The target was a bacterial cytidine deaminase.

Target sequence: MMDTKALIQETLDLRQKAYAIYSNFHVGAILVTEDDQKYKGVNIEISSYGLTICAERLAVFKARADGIEKFKAIFIASDSEKITSPCGACRQVLWELAGDIDVFMINRHGEYKKMKMSQLLPVGFDRSFL

Starting nanobody, numbered sequentially along the chain: QVQLVESGGGLVQAGGSLRLSCAVSGRTFSLAGLGWFRQAPGKEREFVAGIEVLDGRTYVADSAKGRFTISRDNAKNSVYLQMDSLKPEDTALYYCAANEIGSPDGIFDPEKYDYWGQGTQVTVSS

Computed backbone of the complex, before any changes:
């Protein structure tokens, strides 16, 4: 059984490991597998913005490289005063690779909102649109 | 979004009991906290009892500790406040409330709650 309050705090602490030298904006993400394994990501910035990787994508790519395909939740904590959602690119990646998992969005003060991944796609693209 | 409807209020003699019910409907997946608040005439709304959704931990105000119990029935989407050993000073309008933003100590703060019921009157006579 997932200890949600502990994971919220762990994700907040993870922000310290972000490589955010250009924006000074730190994001941590913890992706939880069906078997309660944790895959951690932080934003890693490169001066060519197209090469920067967000915390969420780093976490899911690490899990997929290990052959893990089944997940139940992702925790995303940032330096923001407001509870912010993943950007559109990260939503699409999470939707395709992790599915309709629980998403915990956490601000710098530990305030959080829980949503389903499907709730974060206001007009979702899937194969039916193609 | 979320609708809350209280019931179970009424007139009762001191020492008696009442059970308040709150029917919770709508988009409930994102709820982080559920609580009961009360407001007596001429007083500010005050915390009575609350439940944190994530871990089910309950809280009861000091003035009601040992007398009031909050519980939740997830299958019925209902929250209950069992009030025993009622006193005249418990007379108030009782509100059920819910929030979608979880926060440290936010369960106690009425300003942290996004959804409120209409209230149900509890009157305790001497």
């Amino acid at each position: 059984m997932m200890d949600t309050k502990a994971l919220i705090q762990e994700t907040l602490d993870l922000r310290q490991k972000a490589y955010a030298i250009y924006s000074n904006f730190h994001v941590g993400a913890i992706l939880v597998t069906e078997d309660d394994q944790k895959y951690k990501g932080v934003n890693i910035e490169i001066s060519s913005y197209g090469l920067t990787i967000c915390a969420e994508r780093l976490a899911v790519f690490k899990a997929r490289a290990d052959g893990i395909e089944k997940f139940k939740a992702i925790f995303i904590a940032s330096d923001s005063e407001k509870i912010t959602s993943p950007c559109g690119a990260c939503r699409q990646v999470l939707w395709e690779l992790a599915g309709d998992i629980d998403v915990f969005m956490i601000n710098r003060h530990g305030e959080y909102k829980k949503m389903k991944m499907s709730q974060l796609l206001p007009v979702g693209f899937d194969r039916s649109f193609l | 979004q979320v609708q809350l409807v209280e019931s179970g209020g009424g007139l009762v003699q001191a020492g008696g009991s009442l059970r308040l019910s709150c029917a919770v409907s709508g988009r409930t997946f994102s709820l982080a906290g559920l609580g009961w608040f009360r407001q007596a005439p001429g007083k500010e709304r005050e915390f009575v009892a609350g439940i944190e959704v994530l871990d089910g931990r309950t809280y009861v105000a000091d003035s009601a500790k040992g007398r009031f119990t909050i519980s939740r029935d997830n299958a019925k989407n209902s929250v209950y406040l069992q009030m025993d050993s009622l006193k005249p000073e418990d007379t108030a309008l009782y509100y059920c409330a819910a929030n979608e933003i979880g926060s440290p100590d936010g369960i106690f703060d009425p300003e942290k709650y996004d959804y409120w019921g209409q209230g149900t009157q509890v009157t305790v006579s001497s």

All structures and binding outcomes here were computed predictions, not assay measurements.

Modeling suggested that, with mutations N99S and E100V in CDR3, the binder gained affinity for the target. Position 99 made no steady contact before or after, while position 100 traded a salt bridge with target K113 for a light touch on Y112 and K113. These contacts did not explain the gain, and neither mutation was tested alone. Both were carried forward.

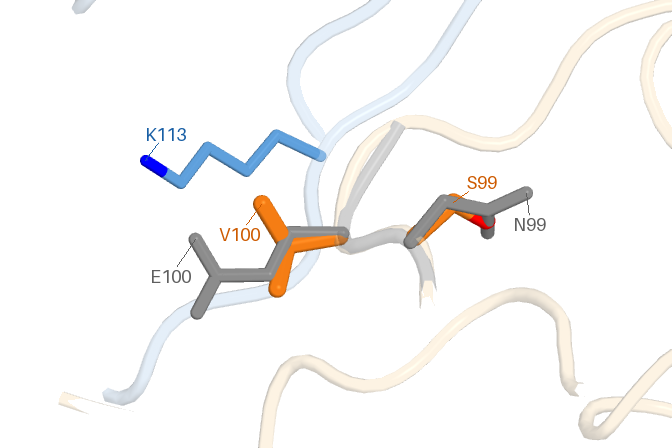
E100V and N99S near target K113, with old side chains in gray, new ones in orange and target residues in blue. Only one of the repeated predictions is pictured each time, with dashes for its possible hydrogen bonds; a bond that most other predictions lack is treated as absent in the text.

The next candidate carried L54F in CDR2; predicted binding diminished. Leucine had rested against target T4, F104 and Y112, whereas phenylalanine exchanged T4 for K114. Binder F29 also lost its packing against target D102, K114 and M115, suggesting that the larger ring disturbed CDR1 in this setting.

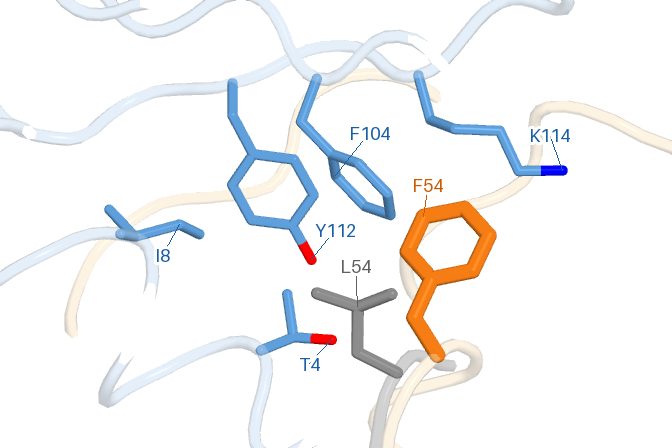
L54F among target T4, I8, F104, Y112 and K114.

As far as predicted binding went, D55Y was highly detrimental. The aspartate had formed a salt bridge with target K5, and the mutant could not be placed reliably on the target. This arrangement of the binder may have depended on that charge pair.

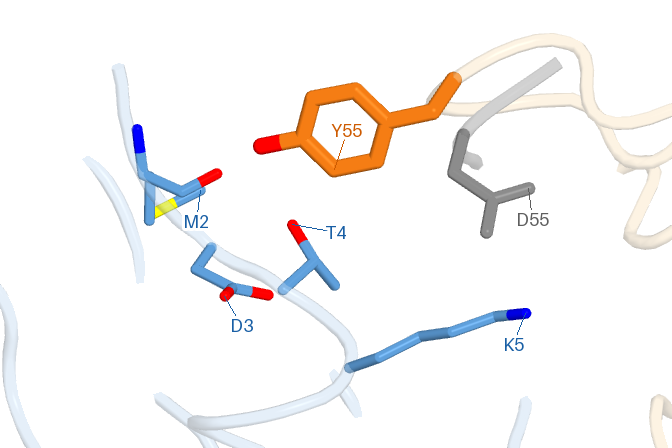
D55Y laid onto the earlier pose, beside target M2, D3, T4 and K5.

With D55Y and D105N together, computed binding went far down against the best design so far, and no dependable complex emerged. Binder D105 had made no steady contact, and neutralizing it did not make up for the change at position 55.

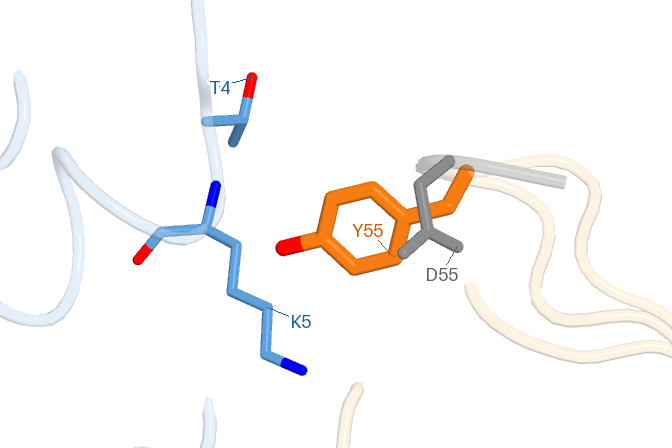
D55Y beside target T4 and K5.

Modeling suggested that, upon S30K and P104H, the binder lost affinity. Binder S30 had hydrogen-bonded to the backbone of target K114, a residue the new lysine only grazed. Histidine gave up proline's faint contact with target H109, G110 and E111. The missing hydrogen bond was a plausible cause, though the two effects could not be separated.

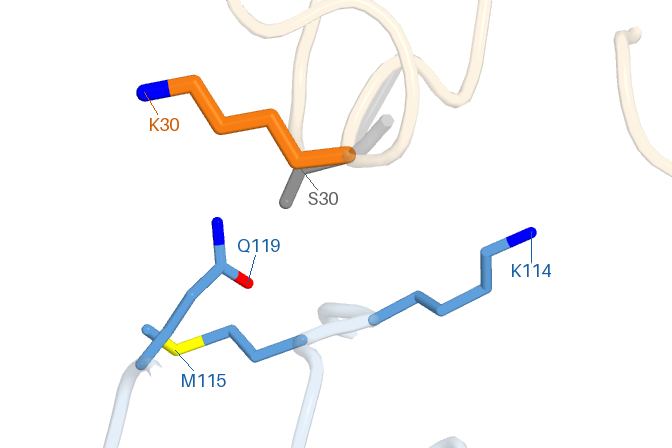
S30K near target K114, M115 and Q119.

Another candidate carried L54M; modelled binding weakened. Methionine kept target T4 and Y112 and reached K5 and I8 on the helix, but left F104 on the strand. Extra helix contact apparently did not replace packing against that aromatic ring.

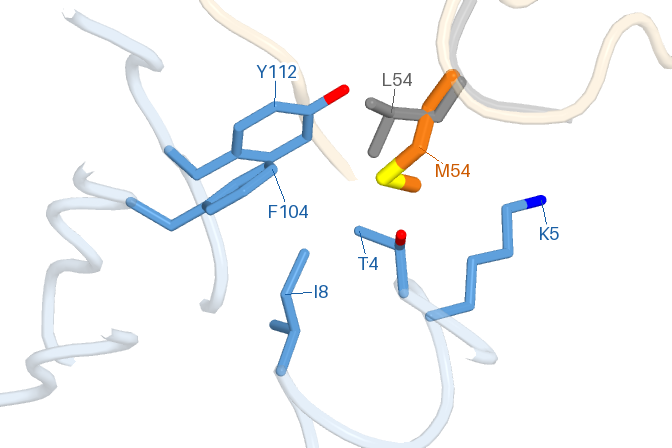
L54M among target T4, K5, I8, F104 and Y112.

For predicted binding, F29R with G102W was very damaging, leaving no credible pose. Binder F29 had lain against target D102, K114, M115 and K116, and binder G102 had shared a backbone-to-backbone hydrogen bond with target Y112. A positive charge among lysines, a bulky ring where the backbones met, or both could have been responsible.

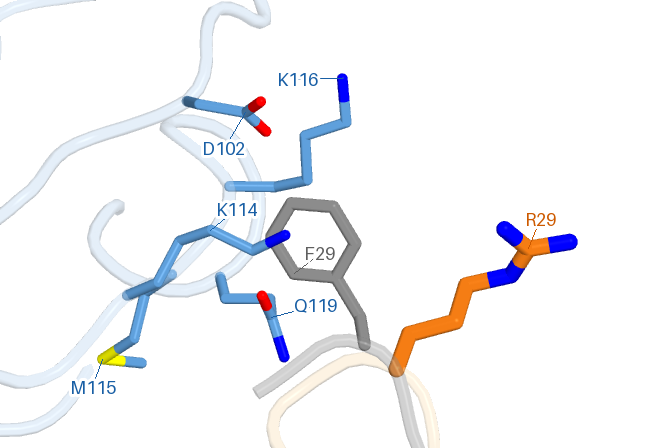
F29R near target D102, K114, M115, K116 and Q119.

With G102K alone, expected binding fell sharply, and the binder's placement became uncertain. Glycine's lack of a side chain probably let CDR3 approach closely enough to pair with the backbone of target Y112.

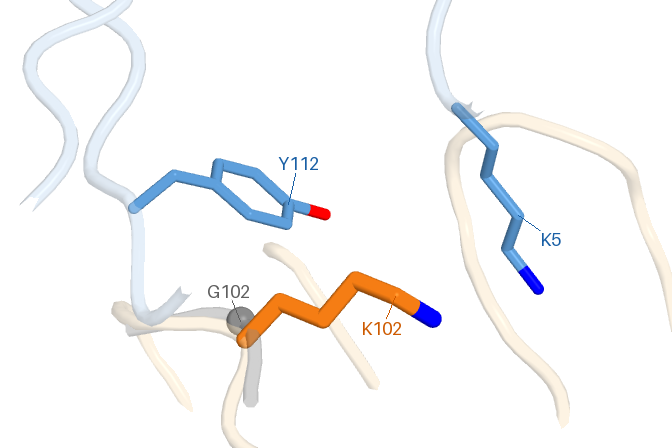
G102K laid onto the earlier pose, beside target K5 and Y112.

Modeling suggested that, upon F29D, L54F, D55Y and the reversion V100E, the binder gained affinity. The pose shifted. Binder F54 now lay against target A73, D102 and F104, while Y55 nestled among target M2, D3, T4, L7 and K72 and hydrogen-bonded to D36. Binder E52 swapped its salt bridge with target K5 for a hydrogen bond to T4, and binder R57 paired with target D3.

In CDR1, D29 kept the backbone hydrogen bond to target K114 but not phenylalanine's packing, and S30 lost its own hydrogen bond. The restored E100 only brushed target Y112 and K113. L54F and D55Y had each hurt alone, so the shift seemed to give their rings surroundings that suited them, although no single mutation could be credited. This candidate became the best design so far.

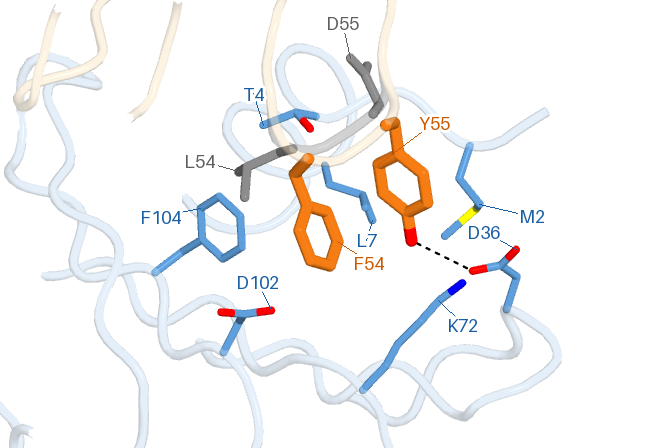
L54F and D55Y, with the old binder laid onto the new pose, among target M2, T4, L7, D36, K72, D102 and F104.

The next candidate combined F54L and P104A; predicted binding diminished greatly, with no reliable complex. The mutations removed the ring lying against target A73, D102 and F104 and the proline resting on target G110. Leucine may have been too small for the shifted site, or alanine may have loosened CDR3.

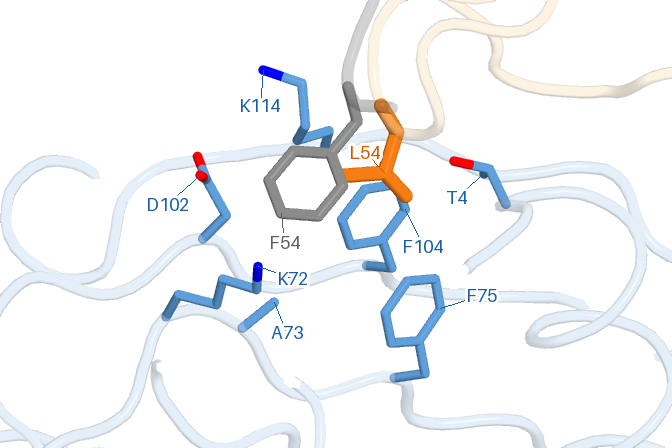
F54L laid onto the earlier pose, among target T4, K72, A73, F75, D102, F104 and K114.

In terms of computed binding, E52L was strongly detrimental, and the binder found no convincing position. Glutamate had both packed against target T4 and hydrogen-bonded to it. A leucine side chain cannot form that bond, which suggested that the polar contact mattered.

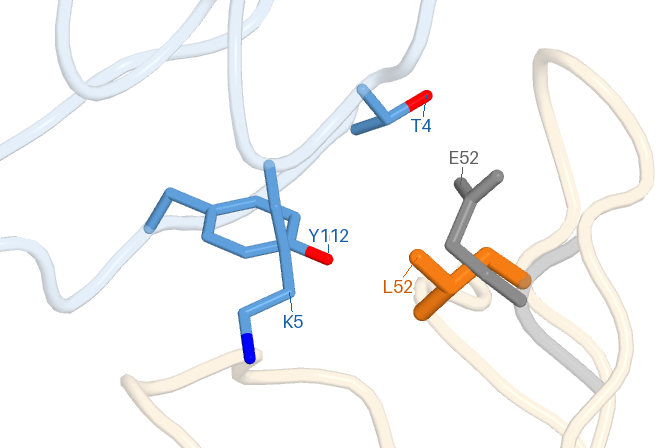
E52L beside target T4, K5 and Y112.

With S30I, E52M, F54W and G102A, predicted binding went far down and the pose was unresolved. Binder S30 had only skimmed target K114, but the other positions had supplied the hydrogen bond to target T4, the packing around F104 and the backbone pairing with Y112. The loss echoed E52L and G102K but could not be assigned to one mutation.

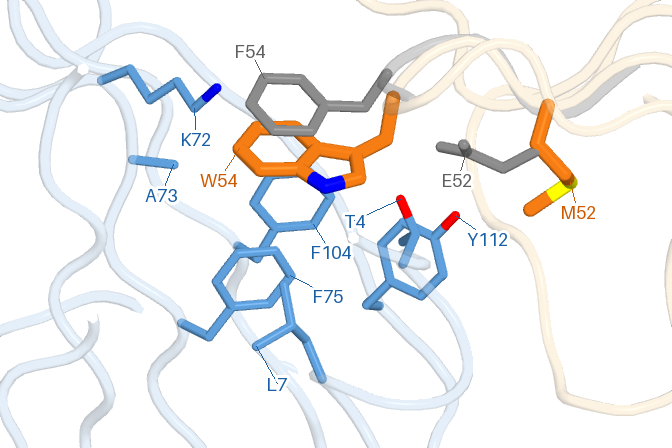
F54W and E52M laid onto the earlier pose, among target T4, L7, K72, A73, F75, F104 and Y112.

Modeling suggested that, upon Y55Q and G102S, the binder lost much of its affinity, and no trustworthy pose remained. Glutamine lacked the broad ring that had covered the target's N-terminal residues and held a hydroxyl to D36. Serine added a side chain where the backbone met target Y112. Either might have been enough.

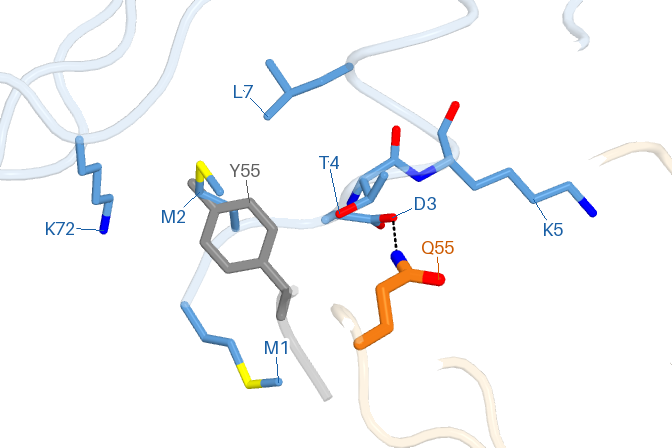
Y55Q among target M1, M2, D3, T4, K5, L7 and K72.

Another candidate carried P104F; modelled binding declined. Proline had sat on target G110, whereas phenylalanine reached K5 and I8 on the helix. Binder E52 lost its hydrogen bond to target T4, and binder F54 left target A73 and D102 for Y112, K114 and a backbone hydrogen bond to T4. The new CDR3 contact seemed to come at the expense of CDR2's fit.

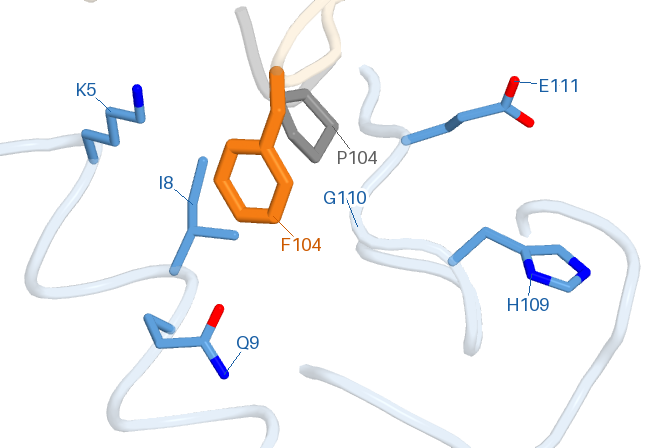
P104F near target K5, I8, Q9, H109, G110 and E111.

As far as predicted binding went, A32V in CDR1 was beneficial. Alanine had touched only target Y112, while valine also reached K114, probably filling space between the aromatic ring and the lysine's aliphatic stem. Binder I101 lost contact with target I83, and binder S103 with target E111, but the mutation was kept.

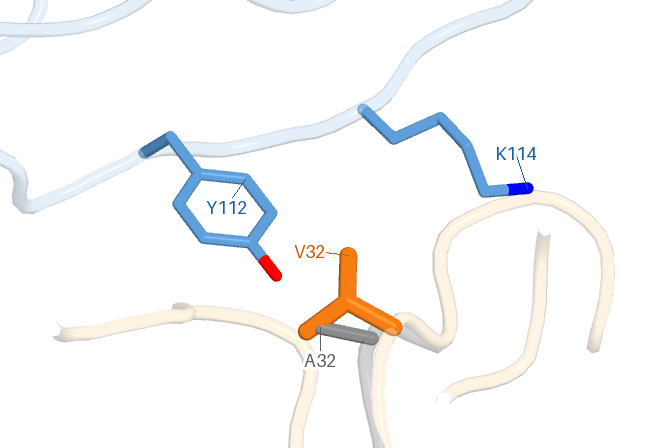
A32V beside target Y112 and K114.

That candidate was the best overall, carrying F29D, A32V, L54F, D55Y and N99S. It was predicted to bind far better than the starting nanobody, with a confidently modelled interface.

Final sequence: QVQLVESGGGLVQAGGSLRLSCAVSGRTDSLVGLGWFRQAPGKEREFVAGIEVFYGRTYVADSAKGRFTISRDNAKNSVYLQMDSLKPEDTALYYCAASEIGSPDGIFDPEKYDYWGQGTQVTVSS

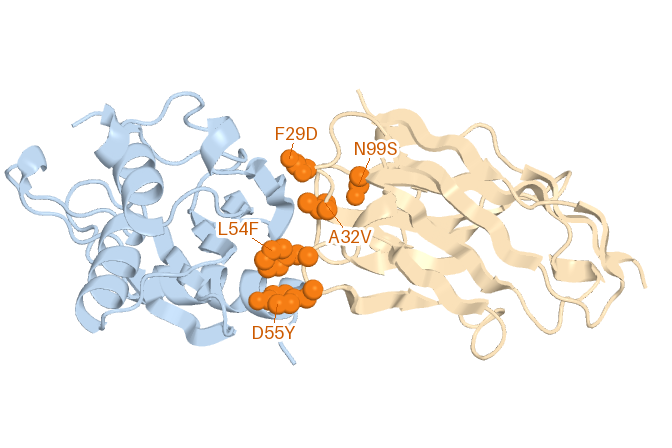
The final complex, with the target in pale blue, the binder in pale orange and side chains that differ from the start as orange spheres.

The predictions favored a binder that held both the target's N-terminal helix and its Y112–K114 strand. In CDR2, this meant a hydrogen-bonding glutamate at 52 for target T4, phenylalanine at 54 against target K72, A73, D102 and F104, and tyrosine at 55 for the target's N-terminal residues and D36. Along the strand, it meant a backbone hydrogen bond from binder position 29, a compact hydrophobic valine at 32 and glycine at 102, with proline at 104 resting on nearby target G110. Binder I101 packed against target K113, and binder R57 and D105 formed salt bridges with target D3 and K5, though none of these was tested alone.

The predictions disfavored candidates with a side chain at binder position 102, a nonpolar residue at 52, or a replacement for S30 or P104, although several of those mutations were tried only alongside others. They also disfavored introducing the aromatics at 54 and 55 singly: these were favored only together, with D29 and E100, in the shifted pose.